Minibinder design against a TlpA family protein disulfide reductase from Bacillales

Target sequence: MTACGSNTNDKTSKYGFEKTDIQGETIGLSEEKPTLIYFMAAWCPTCVGGEKVFAELHKQYGDKVQLITVDIDPSVDTKEQLKKFQQKYGGNWPHVIDENQEMAKKFQVKQLEEVSLINLKGEQVFRGVNPSLEELQEALANEGVTR

Starting binder, 92 residues: GSSSLKVRAMLWADGILNVYFIDYELGLNLRIDVDLKKLGIDPYKVKEKHYDKILEELEKELSKYVDKKIVKRYLKKAREFFKEHGIKPLPV

Co-folded model of the target and the binder:
Amino acid sequence: MTACGSNTNDKTSKYGFEKTDIQGETIGLSEEKPTLIYFMAAWCPTCVGGEKVFAELHKQYGDKVQLITVDIDPSVDTKEQLKKFQQKYGGNWPHVIDENQEMAKKFQVKQLEEVSLINLKGEQVFRGVNPSLEELQEALANEGVTR
Amino acid sequence: GSSSLKVRAMLWADGILNVYFIDYELGLNLRIDVDLKKLGIDPYKVKEKHYDKILEELEKELSKYVDKKIVKRYLKKAREFFKEHGIKPLPV
């Protein structure tokens, strides 16, 4: 029996989550497309690169992939600071402050600039630090997603 | 302004403390990693008394990149940051 979609984003599943982004929208894993998640901090100068890579992916893939940028240092960064980072370097996709650092724990983040790709089955099929645009394009292609 | 140096730190669940020195005046962005467990420091019980040992490790690594006056300035700023924010691991 296929439990429709509910298992991939169940909070008890390995990578499922429910968060409110800085615009007030509820977000979690998608039932329709893979999710790329970028773990960063708004204060981090080298994190600009990964945000710009996400901006290029957004342009190339549109609605074929869900992008999420996650600020994992809530003790220092505010929603306003993350919003400014988004406006300056990113684009129109969800940006989240990881309150209580629940996502960092669940995804076992060990440094800034990590990117995870979660497929429709709720599996982590890519994990890298500061991956290039080409690496992320290849990871998406391996999951059957093309621009 | 002319404030030129930021210090930031993140302690991970495995006991690795990343300390970032972001120096806008010199154009330097350095990350020094300190393994608290190797220093005999419990990552979940870091207190002000442990800061000297952490700063000693930072000094050794920073000396590879910048001169003594700059190291001294960076360490002062790191101590200020640690005092203000504490050093606490990400939730496990």

The site comprised the target's W43–T46 segment, a loop running from I72 to V76, and a stretch from N100 to L112. On the binder's sheet, R8, M10, Y20 and I22 lay against target W43, while W12 reached I72 and V109–Q111. The binder's tail, L90–V92, met target Q101 and K105.

All structures and binding outcomes here are predictions, not measurements. Each mutant was compared with the parent, meaning the best design so far. Changed residues always belong to the binder, and their contact partners to the target.

1. R8E, Y20R and R31L altered three strands. R8 had rested on W43 and V76, Y20 on W43, and R31 had grazed Q111. The mutant scored far below the parent and had no reliable pose. Losing two partners of the W43 ring may have been responsible.

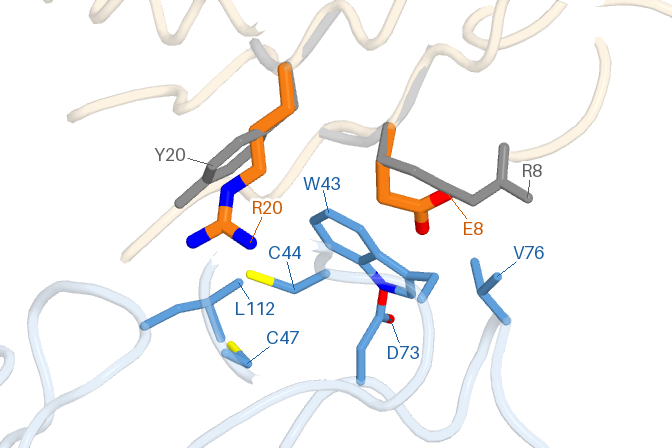
R8E and Y20R overlaid on the parent's pose near target W43, V76 and L112, with old side chains gray, new ones orange and target residues blue. Throughout, dashed lines are the polar contacts of just the one model drawn; the description keeps to bonds found in a majority of the models.

2. F81L and H85F changed second-helix residues that brushed V76, while L90R and V92A changed tail residues touching Q101 and K105, respectively. This mutant scored below the parent. It could not be placed with confidence, and the cost could have come from helix or tail.

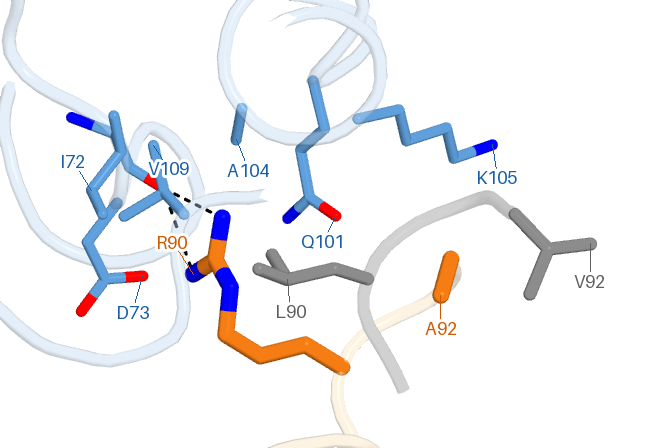
L90R and V92A near target Q101, A104 and K105.

3. N18S shortened a second-strand residue that skimmed K110, and K49E reversed a first-helix charge away from the interface. The pair scored above the parent and was kept. Neither new residue touched the target steadily, and M10 lost L112, so the contacts did not explain the gain.

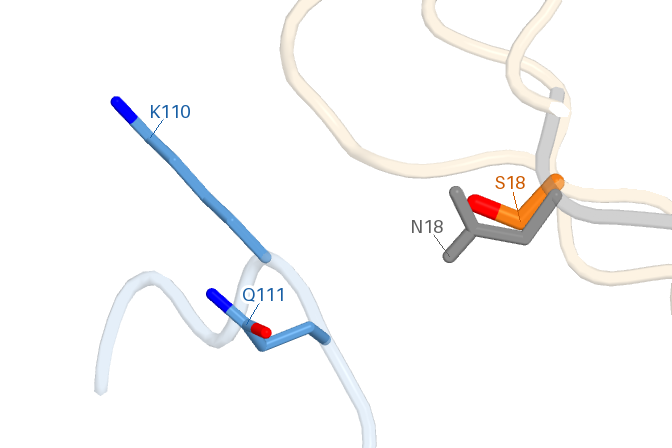
N18S near target K110 and Q111.

4. N29F replaced a third-strand residue lying on P45. It came with Y24E, in a loop without target contacts, and H85R, beside V76. Scoring above the parent, this mutant took its place. F29 covered W43, P45 and T46, and R85 hydrogen-bonded to the S75 backbone. Aromatic rings pack well against proline, but either new interaction could have helped.

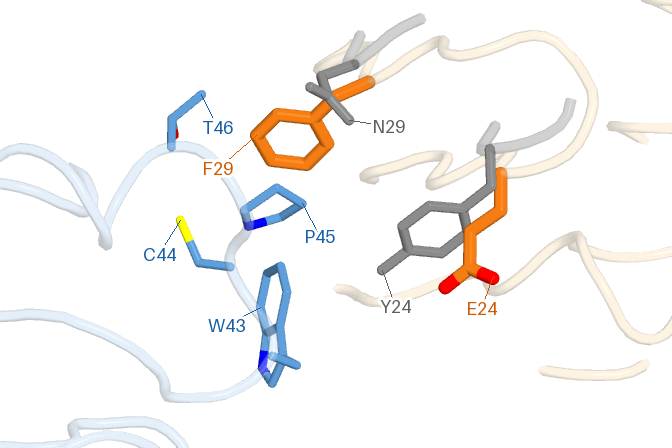
N29F and Y24E, with target W43, C44, P45 and T46.

5. F29N and R85H restored the starting residues at the positions contacting W43–T46 and S75, alongside S3P and S18D, both clear of the target. The mutant scored level with the parent, which was retained. N29 reached only P45 and H85 lay on V76, but the tail regained Q101 and K105, perhaps compensating. F29 and R85 were thus dispensable in this combination.

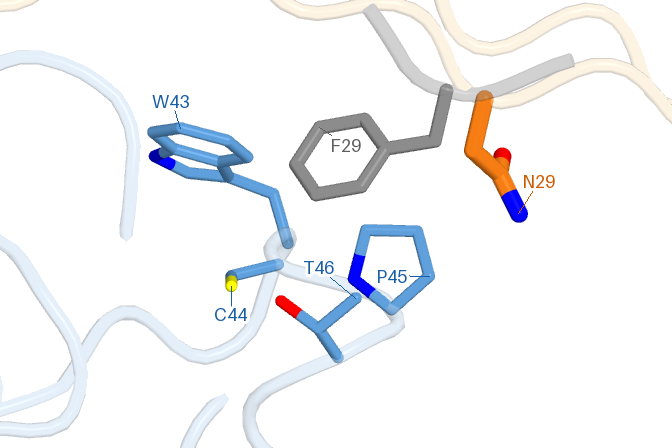
F29N beside target W43, P45 and T46.

6. R8F, Y20I, R31F and V92I were combined. R8 had contacted W43 and V76, Y20 had bridged W43 and L112, R31 had hydrogen-bonded to Q111, and V92 had just reached K105. The result was far below the parent, with no dependable pose. Hydrophobic replacements were not enough, suggesting that shape or polar groups mattered at these positions.

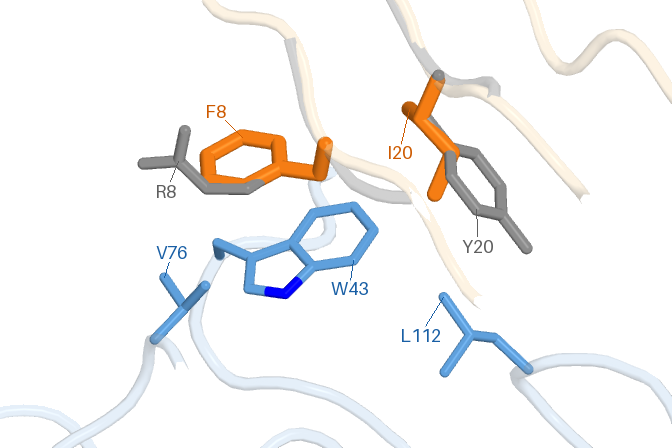
R8F and Y20I overlaid on the parent's pose, with target W43, V76 and L112.

7. I22L changed a second-strand residue on W43 and P45, and L90I a tail residue that by then had no steady contact. Together they scored above the parent and were carried forward. L22 kept the same partners, I90 settled against Q101, A104 and K105, and the V92 backbone hydrogen bond to K105 returned. Better seating of the tail was a plausible cause, though neither change was tested alone.

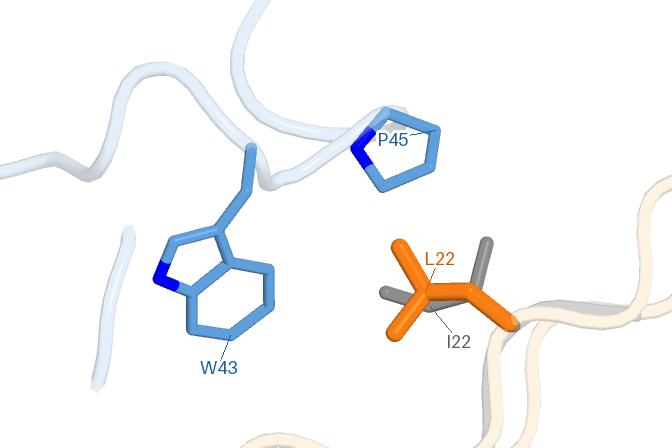
I22L against target W43 and P45.

8. Y20N, L22Q, R31E and I90Q introduced polar or acidic side chains. Y20 and L22 had shared W43, R31 had brushed Q111, and I90 had covered Q101, A104 and K105. The mutant fell far below the parent, and its placement was uncertain. It had probably lost too much nonpolar surface from both sheet and tail.

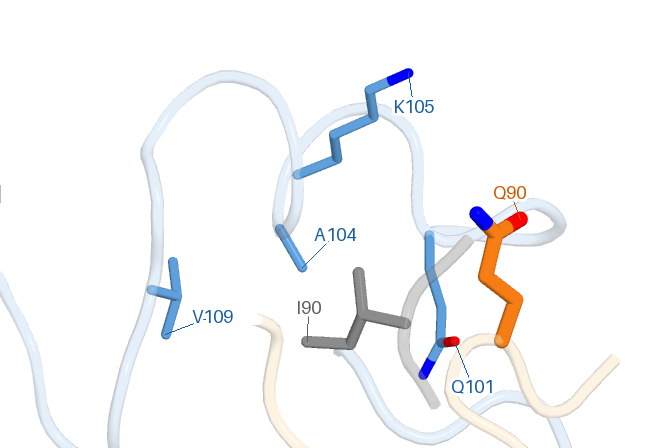
I90Q overlaid on the parent's pose near target Q101, A104 and K105.

9. Y74W enlarged a second-helix residue with no target contact, and V92D replaced the last residue, whose backbone bonded to K105. The score was about even, so the parent stayed. D92 kept that hydrogen bond, which needs no particular side chain.

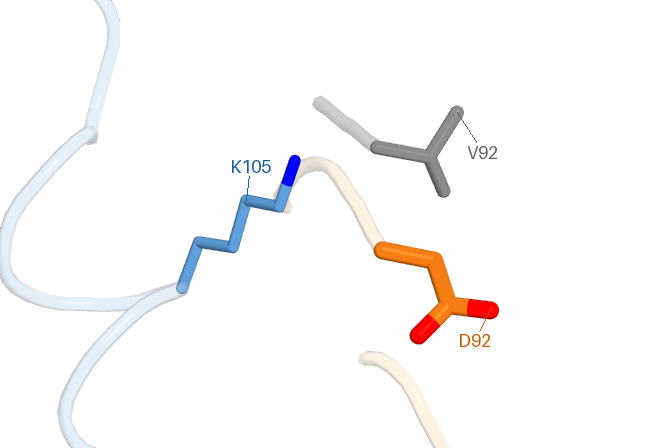
V92D beside target K105.

10. V92D, at the K105 contact, was next paired with E57A, off the interface in the first helix. This mutant roughly matched the parent and was not adopted. The backbone bond persisted, and placing an acid near the lysine brought no evident benefit.

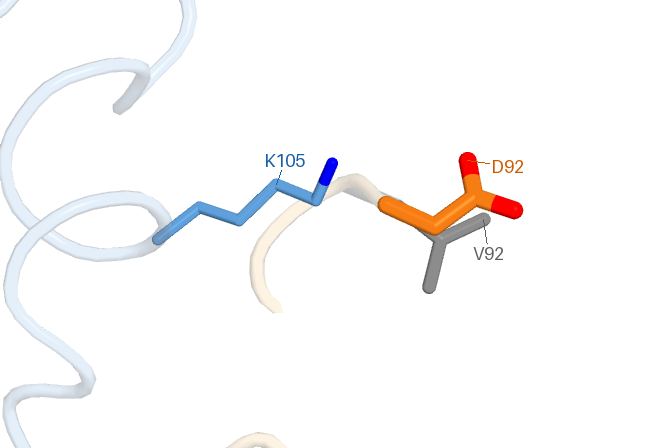
V92D and the neighboring target residue K105.

11. Y20M removed the ring between W43 and L112, and I90N replaced the side chain on Q101, A104 and K105. The mutant scored far below the parent. The binder took a different pose, with M20 on Q101 and N90 out of steady contact. The two old residues may together have set its orientation.

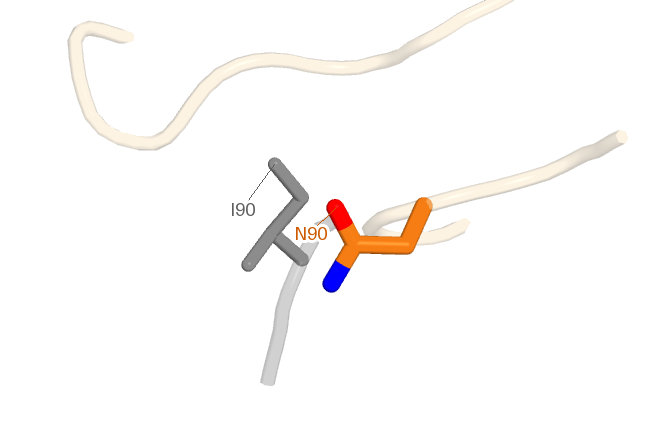
I90N, with the old binder overlaid on the new pose.

12. I90S shrank the residue on Q101, A104 and K105, while P91W enlarged its neighbor, which had lightly touched N100, Q101 and K105. This combination came in below the parent. W91 lay on K105, but S90 only skimmed N100 and Q101. W12 lost L112 and V92 its hydrogen bond. The added ring apparently did not make up for the lost packing.

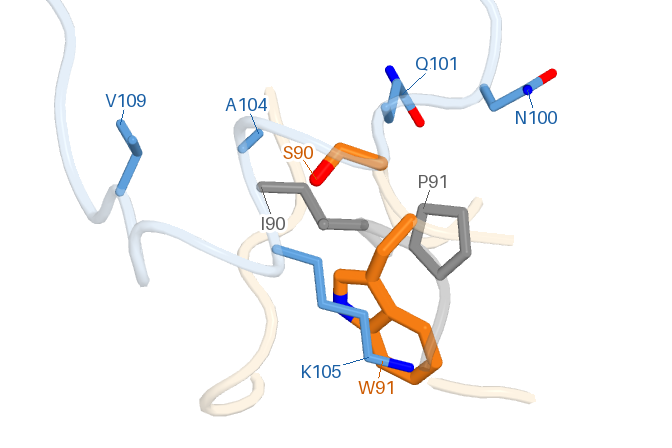
I90S and P91W near target N100, Q101, A104 and K105.

13. M10I, W12E, Y20V and F29Q spanned the sheet. M10 had touched I72 and D73, Y20 W43 and L112, and F29 W43, P45 and T46. W12 had lain against I72 and V109–L112, hydrogen-bonding to the K110 backbone. The score dropped far below the parent's, and no trustworthy pose emerged. Removing three aromatic rings probably stripped away much of the binding surface.

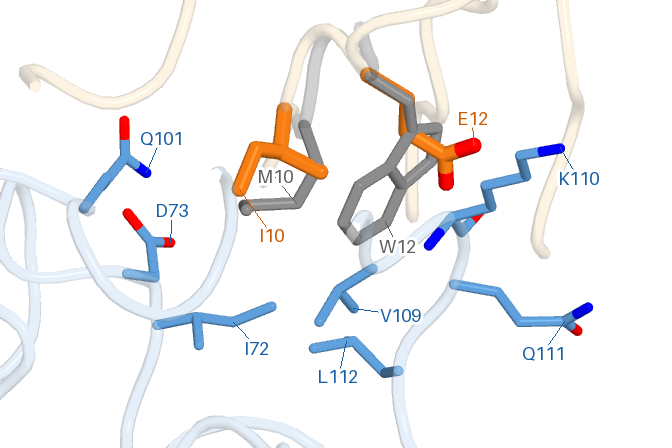
W12E and M10I overlaid on the parent's pose near target I72, D73 and V109–L112.

14. L22F and F29M changed two residues that shared W43 and P45, with F29 also reaching T46. They scored far below the parent. F22 kept both partners and M10 gained W43, but M29 held only P45 and I90 lost K105. Since N29 had been tolerated with P45 alone, a poorly fitting ring at 22 may have contributed.

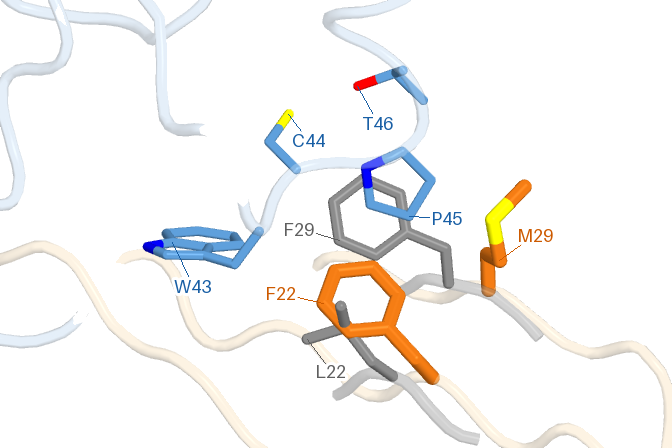
F29M and L22F beside target W43, P45 and T46.

15. F29L replaced the ring over W43, P45 and T46, while R31N and P89E altered light contacts with Q111 and Q101, respectively. The mutant landed far below the parent. L29 only grazed T46, N31 left the target, and E89 still brushed Q101. Y20 lost L112 and I90 lost A104 and K105, suggesting that the whole interface had loosened.

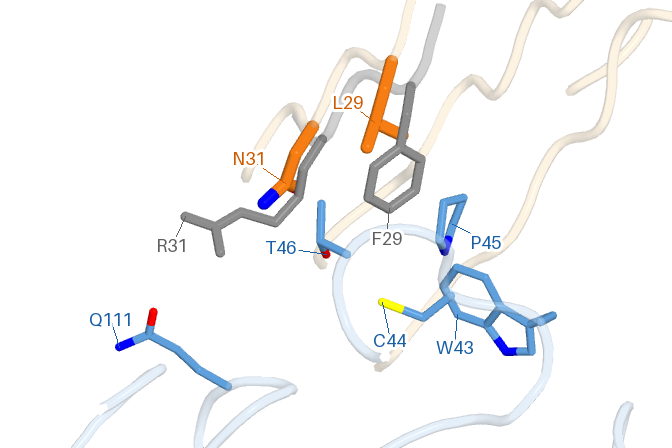
F29L and R31N near target W43, P45, T46 and Q111.

16. L22I restored isoleucine on W43 and P45. With it came E25D in a loop without contacts, P89K at a faint Q101 contact, and V92D at the backbone bond to K105. This set scored above the parent and replaced it. I22 kept both partners and P91 now rested on K105, but D92 only grazed K105, I90 lost it, and F29 lost W43. These mixed shifts did not account for the gain.

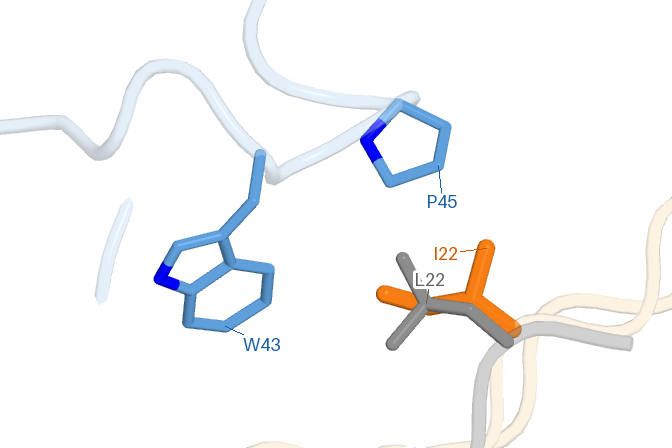
L22I against target W43 and P45.

17. D14M changed a loop residue at the edge of K110, R31K one that brushed Q111, and P91D the proline on K105. The mutant scored far below the parent. M14 lay against K110, while K31 and D91 kept their predecessors' contacts. That left the drop unexplained, though losing proline's rigidity may have unsettled the tail.

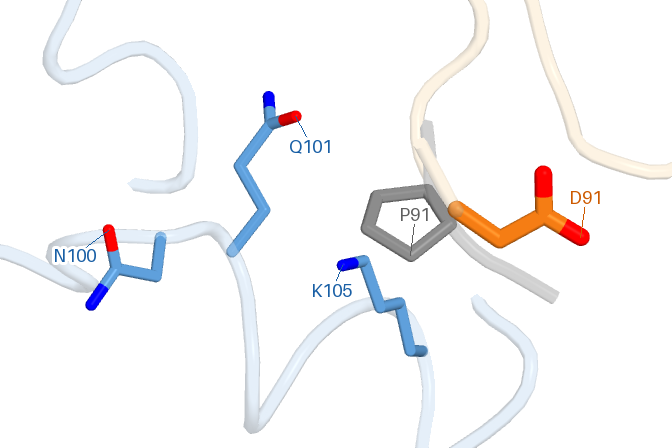
P91D near target N100, Q101 and K105.

The best design was mutant 16, which scored far above the start and had a confidently predicted interface. It carried N18S, Y24E, E25D, N29F, K49E, H85R, P89K, L90I and V92D.

Final sequence: GSSSLKVRAMLWADGILSVYFIDEDLGLFLRIDVDLKKLGIDPYKVKEEHYDKILEELEKELSKYVDKKIVKRYLKKAREFFKERGIKKIPD

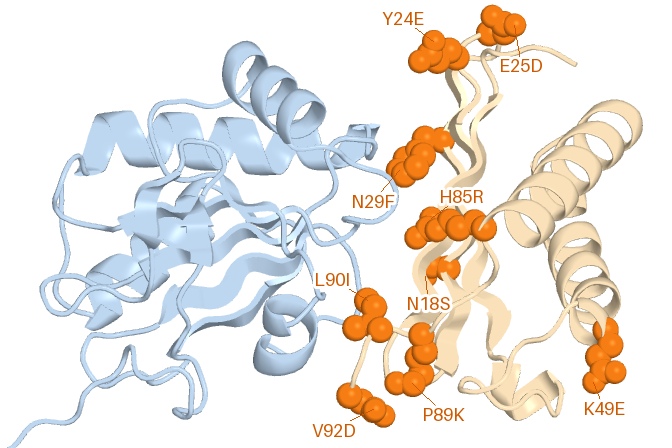
The final complex, with the target pale blue, the binder pale orange and side chains that differ from the start as orange spheres.

The predictions favored a largely aromatic and hydrophobic sheet over target W43, P45, I72 and L112. Binder R8 lay on W43 and V76, M10 on I72 and D73, W12 on I72 and V109–L112, and Y20 between W43 and L112. Position 22 suited isoleucine or leucine against W43 and P45. Phenylalanine at 29 covered C44–T46, although asparagine was tolerated in one combination. In the tail, the predictions favored isoleucine at 90 and proline at 91, near target K105, and accepted valine or aspartate at 92.

They argued against polar residues at 90, removing several aromatic rings, or replacing R8, Y20 or R31. Every mutant that altered one of those three scored far below its parent, even though R31 usually made only slight contact. Because changes always came in groups, the preference at any single position remains an inference.